Engineer: The target is a YdhG-like domain-containing protein from Amylibacter: MKYPFSDPQIEQIFADFPSDSRLHLIELRQLIFSTGATLSHVSKIDECLRWGQPSYVSPIGTALRLGVPKSGGFGIFAHCQSNVISNFAQTFGTDFRFDGNRGVLFETREDIQPDKLCLLIKHALTYKLNRN

The starting minibinder has 66 residues: SREEYLAALEKLKQILNFYRIILNFLENSGSENEEARRRLIEFFRRLIRKQAKKVEKAKKKIEEEE

The predicted pose of the binder on its target:
């Protein structure tokens, strides 16, 4: 199996997502972990709750969060004081939909674009190594 | 003001550094879709060339104000 849940509270939060978004949010979770596994400097990814949302952070990164935005669909979020979302938007602004500098928004599985989105994830997971 | 020009230059440099970090990720890791990886490598190489020109132009403007 890919990446089993270790926290039953977080597992229940995923189970409680709307049915149209649940599997896509699980896919994003799996992308976060699989992307981290390709990075030699990322020893682990801590999965916890922040403001009721599943949160993912490495010892050398900044947190990513998963959830359902008010507009529906699903999303991946980063702290607005980081430049994770803004740098991604500068690069791929016409390829994705954004919630300001806070998140990337998706409606369908095809919107995920994992070859591009993994670059956002790599940036967040190594954030402390790449600040200048 | 000079402070505003220096801040704008610093933002341009941060974007350039970000592009270089991403290119390093692409060049030093494999992908399940190698064609997509190759297209992204060329895309970021082009972005780096364009952004480097913006940085140099901004540096020249600051030197002209001195």
């Amino acid at each position: 199996m890919k990446y089993p849940f270790s926290d039953p509270q977080i597992e229940q939060i995923f189970a409680d997502f709307p049915s149209d978004s649940r599997l896509h949010l699980i896919e994003l979770r799996q992308l976060i972990f699989s992307t981290g596994a390709t990075l030699s400097h990322v020893s682990k990814i801590d999965e916890c709750l922040r403001w009721g949302q599943p949160s993912y952070v490495s010892p050398i990164g900044t947190a990513l969060r998963l959830g359902v935005p008010k507009s529906g669909g699903f999303g991946i979020f980063a702290h607005c004081q980081s430049n994770v979302i803004s740098n991604f938007a500068q690069t791929f602004g016409t390829d994705f939909r954004f919630d300001g500098n806070r998140g990337v928004l998706f409606e369908t599985r095809e919107d995920i674009q994992p070859d591009k989105l993994c670059l956002l994830i790599k940036h967040a997971l190594t954030y402390k190594l790449n600040r200048n | 003001s000079r402070e505003e020009y220096l801040a704008a230059l610093e933002k341009l440099k941060q974007i350039l550094n970000f592009y270089r970090i991403i290119l390093n990720f692409l060049e030093n890791s494999g992908s399940e879709n190698e064609e997509a990886r190759r297209r992204l490598i060329e895309f970021f190489r082009r972005l780096i060339r364009k952004q480097a020109k913006k940085v140099e132009k901004a540096k020249k403007k600051i030197e002209e104000e001195e």

Where do they meet?

Analyst: On a mostly helical site. The binder's first helix lays Phe18, Ile21, Ile22, Phe25 and Leu26 across target Leu39, Asn87, Leu119, Lys122, His123 and Asn130. Its second helix covers target Thr91, Phe92 and Asp115. All structures and outcomes here are predictions, so experiments might disagree.

Engineer: Tell me whether mutating the binder's phenylalanine 18 to serine and serine 29 to tyrosine affects binding.

Analyst: It seems to: predicted binding weakens sharply. Phe18 originally rests against target Asn87 and His123, and Ser29 hydrogen-bonds to target Lys122. The variant has no reliable placement, and either mutation could be responsible.

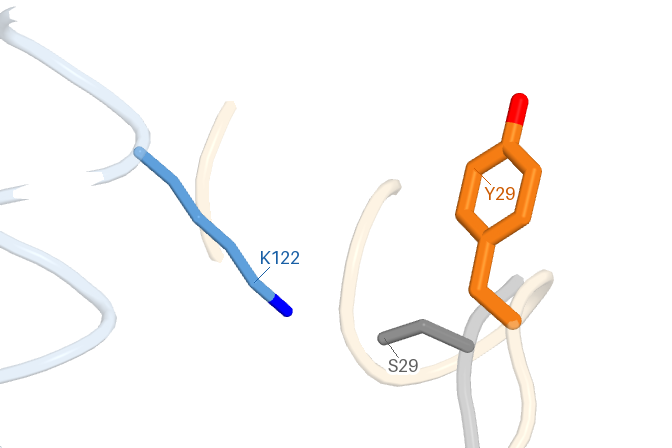
Serine 29 to tyrosine, overlaid on the earlier pose near target Lys122, with the old side chain gray, the new orange and the target blue. These views use one predicted model apiece and draw its polar contacts as dashes; only those that persist from model to model count as bonds in the text.

Engineer: Judge phenylalanine 18 to methionine with tyrosine 19 to serine: does binding drop?

Analyst: Yes, it is predicted to drop steeply. The first helix loses two rings, including Tyr19, which grazes target Gln90 and Thr91. No convincing complex forms, perhaps for lack of packing surface.

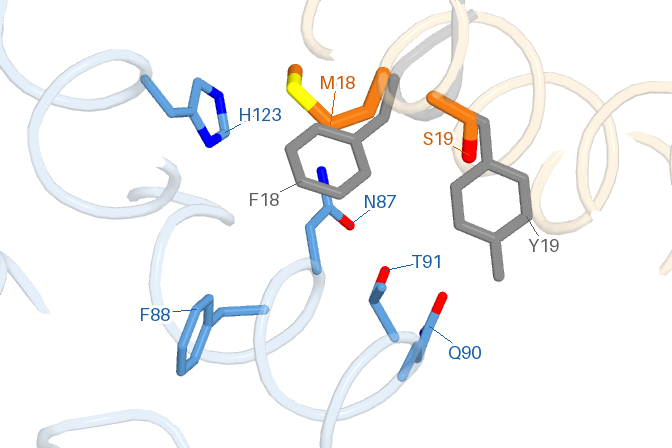
Phenylalanine 18 to methionine and tyrosine 19 to serine, near target Asn87, Gln90, Thr91 and His123.

Engineer: Up, down or flat: leucine 6 to alanine with tyrosine 19 to glycine?

Analyst: Down, in the prediction. Position 6 has no lasting target contact either way, and Gly19 gives up tyrosine's light touch. Glycine may also loosen the helix, though neither mutation is isolated.

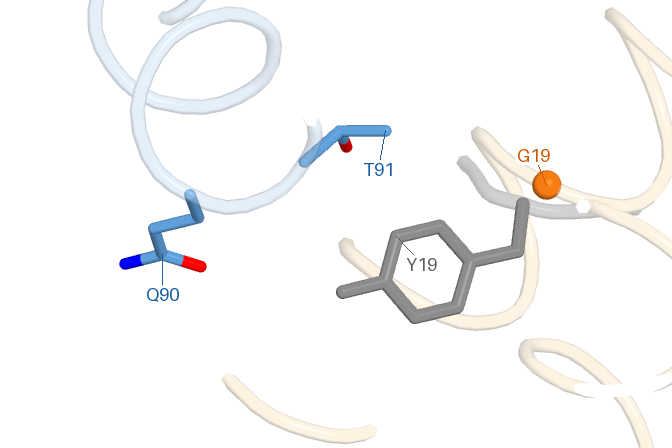
Tyrosine 19 to glycine, near target Gln90 and Thr91.

Engineer: Any binding penalty from tyrosine 19 to leucine alone?

Analyst: Yes, a large predicted penalty, with no dependable pose. Tyrosine's faint contacts with target Gln90 and Thr91 don't explain so big a loss.

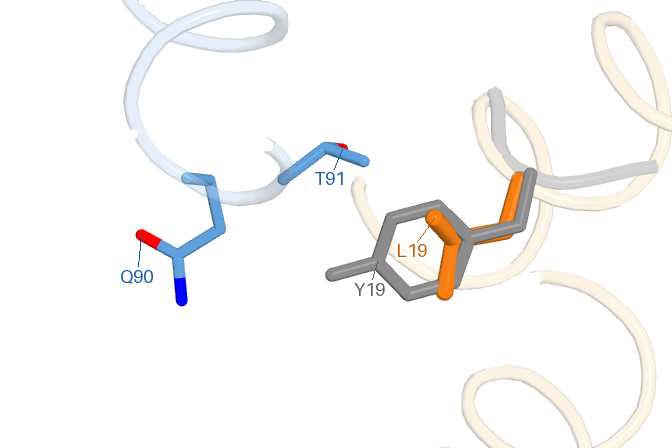
Tyrosine 19 to leucine, near target Gln90 and Thr91.

Engineer: Does glutamate 32 to methionine affect binding?

Analyst: It doesn't appear to in the model. This loop position gains packing against target Asp115, but a charged carboxylate probably offers methionine little.

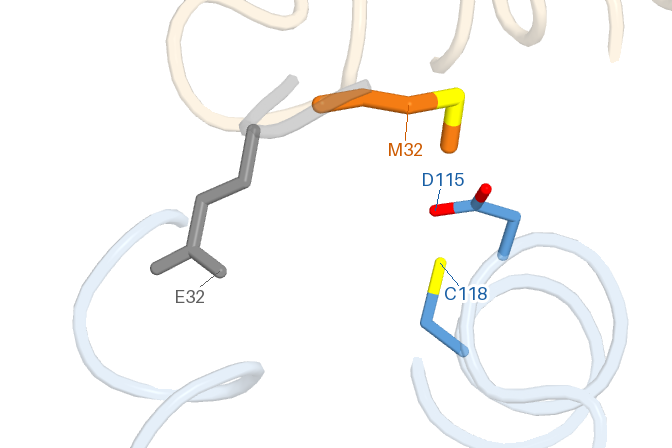
Glutamate 32 to methionine, near target Asp115 and Cys118.

Engineer: Judge phenylalanine 25 to tyrosine: does binding drop?

Analyst: Yes, predicted binding drops. The ring still meets target Leu39 and Lys122, and adds packing and a hydrogen bond with target Thr126. That bond may not repay the cost of stripping water from the hydroxyl.

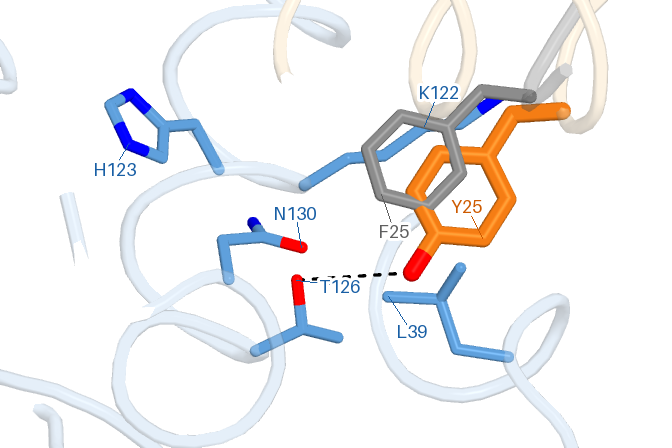
Phenylalanine 25 to tyrosine, near target Leu39, Lys122 and Thr126.

Engineer: Up, down or flat: glutamate 10 to alanine with leucine 40 to isoleucine?

Analyst: Far down, as modelled, with no trustworthy placement. Glu10 has no regular target contact, whereas Leu40, on the second helix, lies against target Phe92 and Asp115. Isoleucine branches nearer the backbone and may fit poorly there.

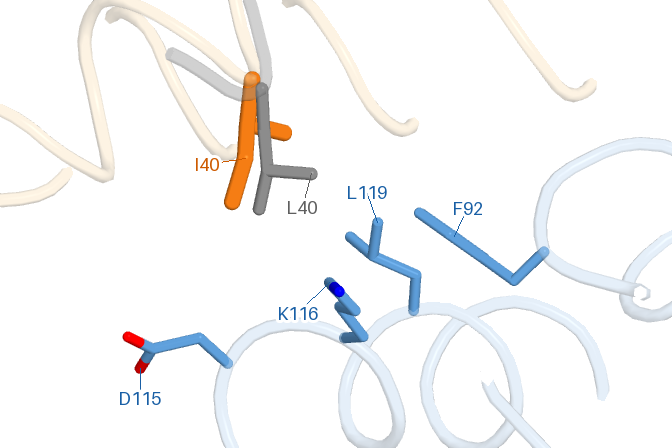
Leucine 40 to isoleucine, near target Phe92 and Asp115.

Engineer: Any penalty from glutamate 10 to serine?

Analyst: None predicted, and no bonus either. Neither residue steadily engages the target, which points toward position 40 as the previous round's problem.

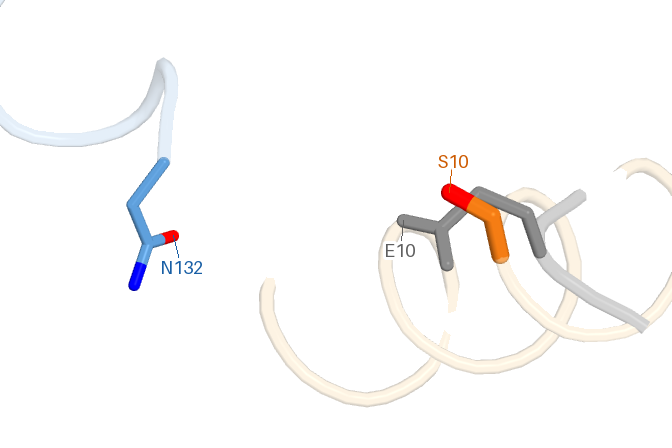
Glutamate 10 to serine, with target Asn132.

Engineer: Tell me whether isoleucine 21 to valine affects binding.

Analyst: It seems to: predicted binding improves, and this replaces the starting design as the running best. Valine is one carbon smaller, but both residues lean on target Asn130, so the contacts don't explain the gain.

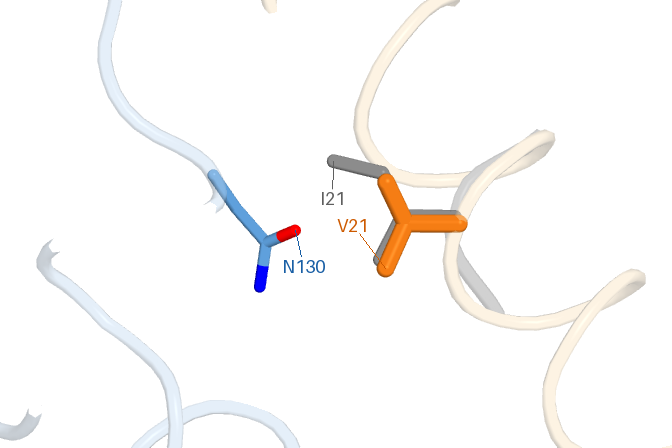
Isoleucine 21 to valine, beside target Asn130.

Engineer: Judge isoleucine 22 to methionine: does binding drop?

Analyst: No, predicted binding climbs greatly, and the mutation is kept. Met22 retains target Leu119 and also reaches target His123, while binder Leu40 picks up target Lys116. The longer, flexible chain plausibly fills space isoleucine cannot.

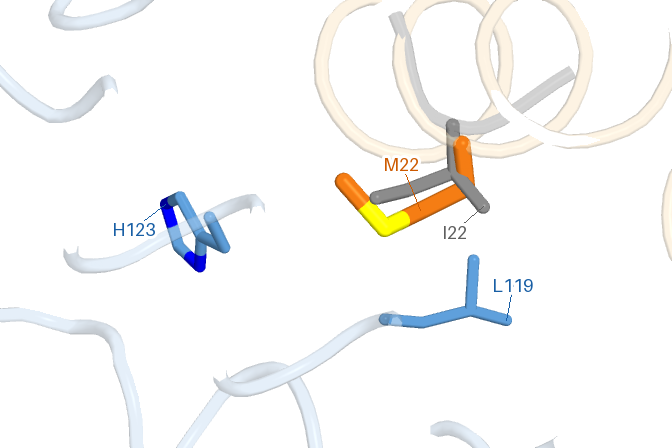
Isoleucine 22 to methionine, beside target Leu119 and His123.

Engineer: Up, down or flat: leucine 40 to valine?

Analyst: Sharply down, by prediction. Val40 keeps target Phe92 and Lys116, but both it and binder Ala36 lose target Asp115. Together with the isoleucine round, this suggests that leucine's reach and shape seat the second helix.

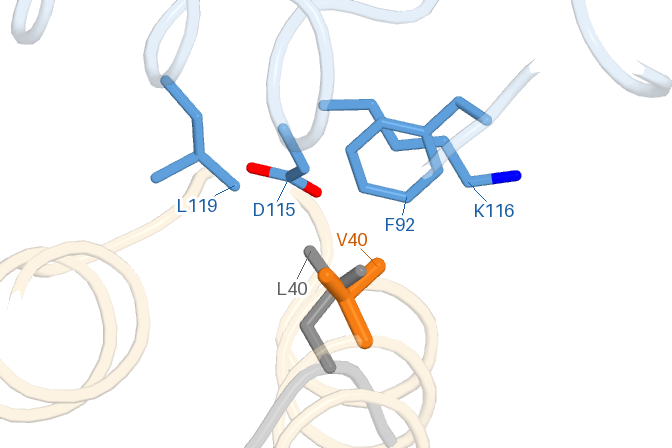
Leucine 40 to valine, near target Phe92, Asp115 and Lys116.

Engineer: Any penalty from isoleucine 15 to tyrosine with glutamate 32 to methionine?

Analyst: Neither penalty nor bonus is predicted. Ile15, on the first helix, only brushes target Gln90, whereas Tyr15 packs against it and target Asn87. Met32 again meets target Asp115. Covering these polar residues apparently adds little, and neither mutation stays.

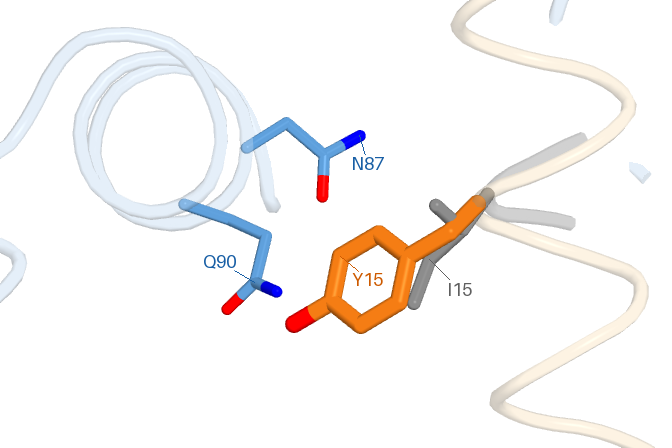
Isoleucine 15 to tyrosine, near target Asn87 and Gln90.

Engineer: Does isoleucine 15 to asparagine with phenylalanine 25 to tyrosine affect binding?

Analyst: It seems to: computed binding weakens. Asn15 just skims target Asn87 and Gln90, while Tyr25 again bonds to target Thr126. Tyr25 is the likelier cause, since it also hurts alone.

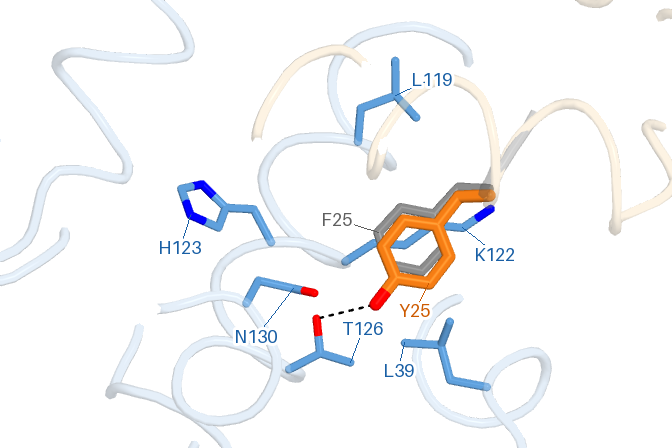
Phenylalanine 25 to tyrosine, with target Leu39, Lys122 and Thr126.

Engineer: Judge asparagine 17 to histidine with phenylalanine 18 to tyrosine: does binding drop?

Analyst: No, it climbs in the model, and both join the running best. His17 keeps the hydrogen bond to target Asn130's backbone and the packing against target Asn132, but loses asparagine's bond to the latter. Tyr18 still covers target Asn87 and His123, polar neighbors that may suit its hydroxyl. Neither mutation can be credited separately.

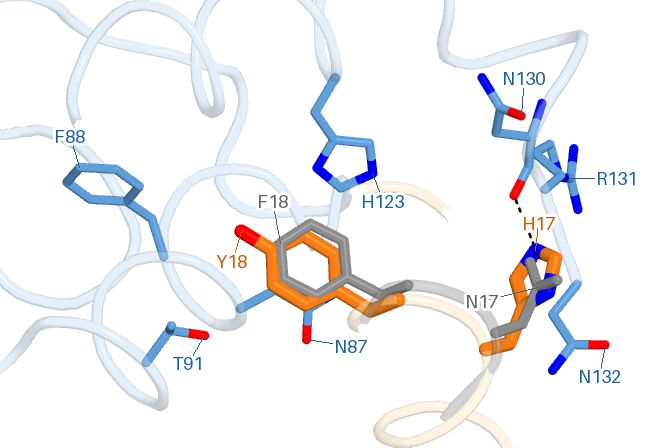
Asparagine 17 to histidine and phenylalanine 18 to tyrosine, near target Asn87, His123, Asn130 and Asn132.

Engineer: Up, down or flat: glutamate 32 to methionine on this design?

Analyst: Flat, as predicted, so it isn't kept. Neither residue holds a target contact here. Binder Ser29 and Ser31 lose their hydrogen bonds to target Lys122 and Asp115, and binder Leu40 loses target Lys116, at no evident cost.

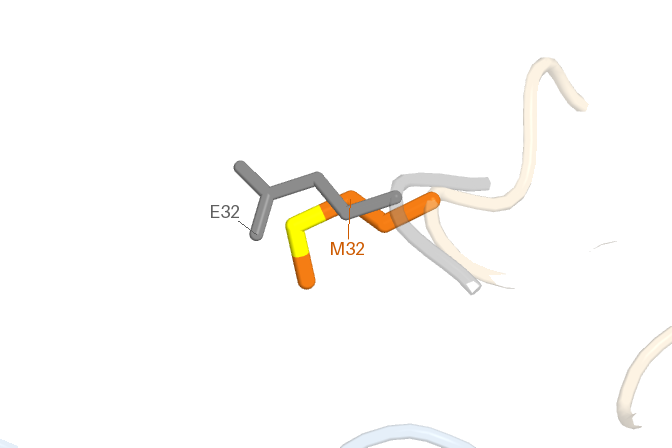
Glutamate 32 to methionine, with no target residue close enough to draw.

Engineer: Any penalty from tyrosine 19 to phenylalanine with phenylalanine 25 to leucine?

Analyst: None computed, and no bonus, so the running best stands. Phe19 still grazes target Thr91, and Leu25 keeps target Lys122 but loses target Leu39. Other contacts shift too, and new hydrogen bonds may compensate: binder Gly30's backbone to target Lys122, and binder Asn33, replacing Ser31, to target Asp115.

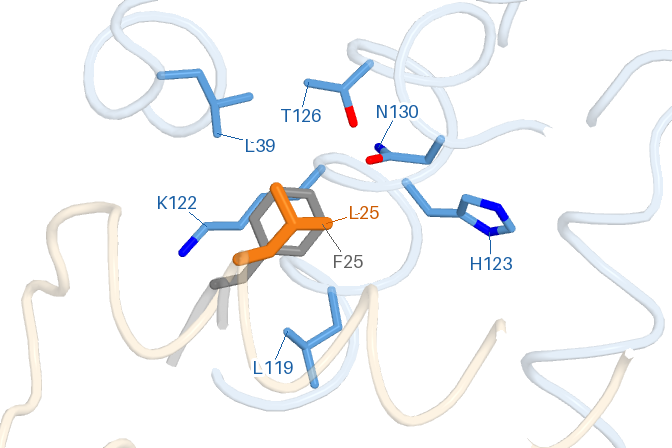
Phenylalanine 25 to leucine, near target Leu39 and Lys122.

Engineer: Tell me whether isoleucine 15 to tyrosine with serine 31 to glutamate affects binding.

Analyst: It seems to: predicted binding weakens greatly, leaving no credible pose. Ile15 has no steady contact in the running best, while loop residue Ser31 bonds to target Asp115. Glutamate could repel that aspartate, but the pair can't establish this.

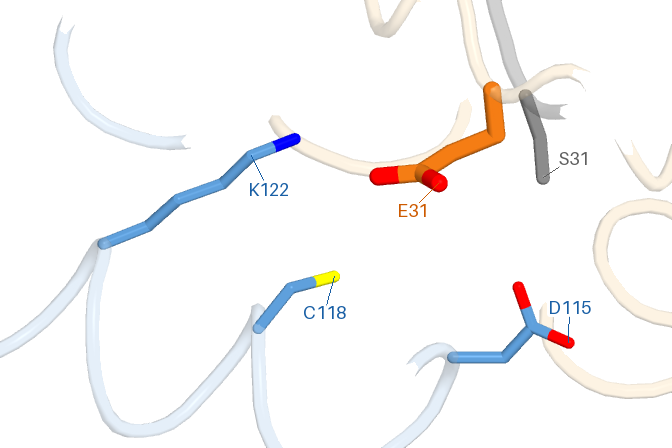
Serine 31 to glutamate, overlaid on the earlier pose near target Asp115, Cys118 and Lys122.

Engineer: Judge isoleucine 15 to tyrosine alone: does binding drop?

Analyst: Yes, heavily in the prediction, again without a reliable pose, so Tyr15 could account for the previous round. It is tolerated earlier, alongside Met32 and before His17 and Tyr18 arrive. Perhaps two tyrosines now crowd each other near target Asn87.

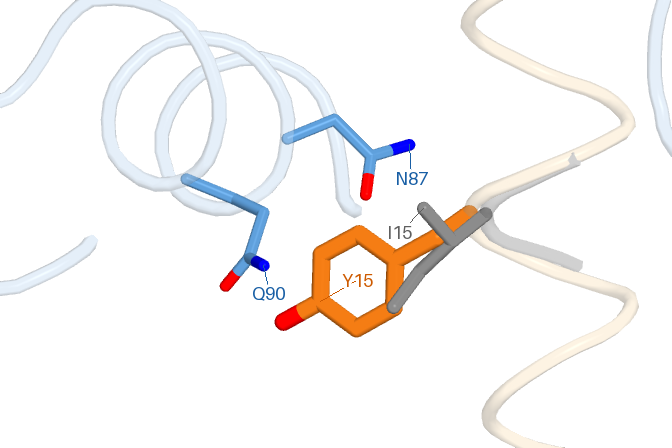
Isoleucine 15 to tyrosine, overlaid on the earlier pose near target Asn87 and Gln90.

Engineer: Up, down or flat: tyrosine 19 to tryptophan with valine 21 to tyrosine?

Analyst: Flat, in the model. Trp19 turns a light touch into a hydrogen bond with target Thr91, and Tyr21 keeps target Asn130 while bonding to target Thr126. Binder Ile15 and His17 also gain contacts, but Ser29 loses its bond to target Lys122. The new bonds may merely replace bonds to water.

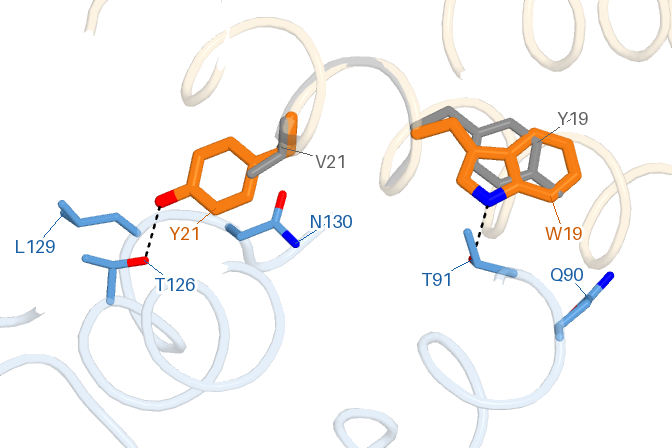
Tyrosine 19 to tryptophan and valine 21 to tyrosine, near target Thr91, Thr126 and Asn130.

Engineer: Which design is best overall?

Analyst: The one carrying His17, Tyr18, Val21 and Met22, with a confidently modelled interface and far better predicted binding than the start: SREEYLAALEKLKQILHYYRVMLNFLENSGSENEEARRRLIEFFRRLIRKQAKKVEKAKKKIEEEE

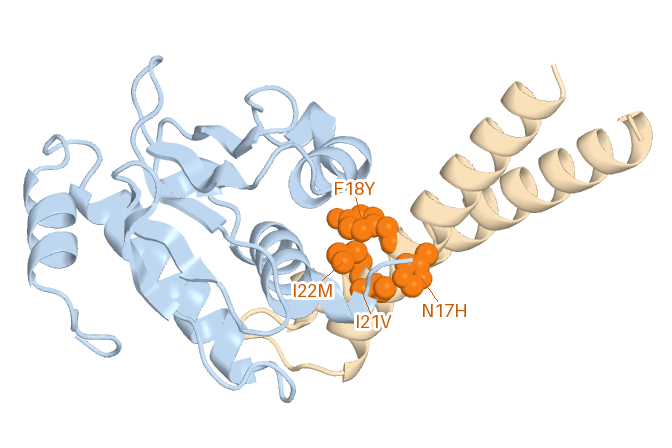
The final complex, with the target pale blue, the binder pale orange and the mutated side chains as orange spheres.

Engineer: What does this target want from a binder?

Analyst: The predictions favor hydrophobic packing around target Leu119 and Phe92, supplied by binder Met22, Leu26, Leu40, Phe43 and Phe44. Methionine at 22, reaching target His123, gives the clearest gain. Alongside it, they favor small valine at 21, the His17 and Tyr18 pair against the target's asparagines, an aromatic ring at 19 and a nonpolar side chain at 25.

They disfavor valine and probably isoleucine at 40, tyrosine at 25, nonaromatic residues at 19 and possibly 18, and tyrosine at 15 once His17 and Tyr18 are present. Extra hydrogen bonds to the target's threonines bring no predicted gain in these variants.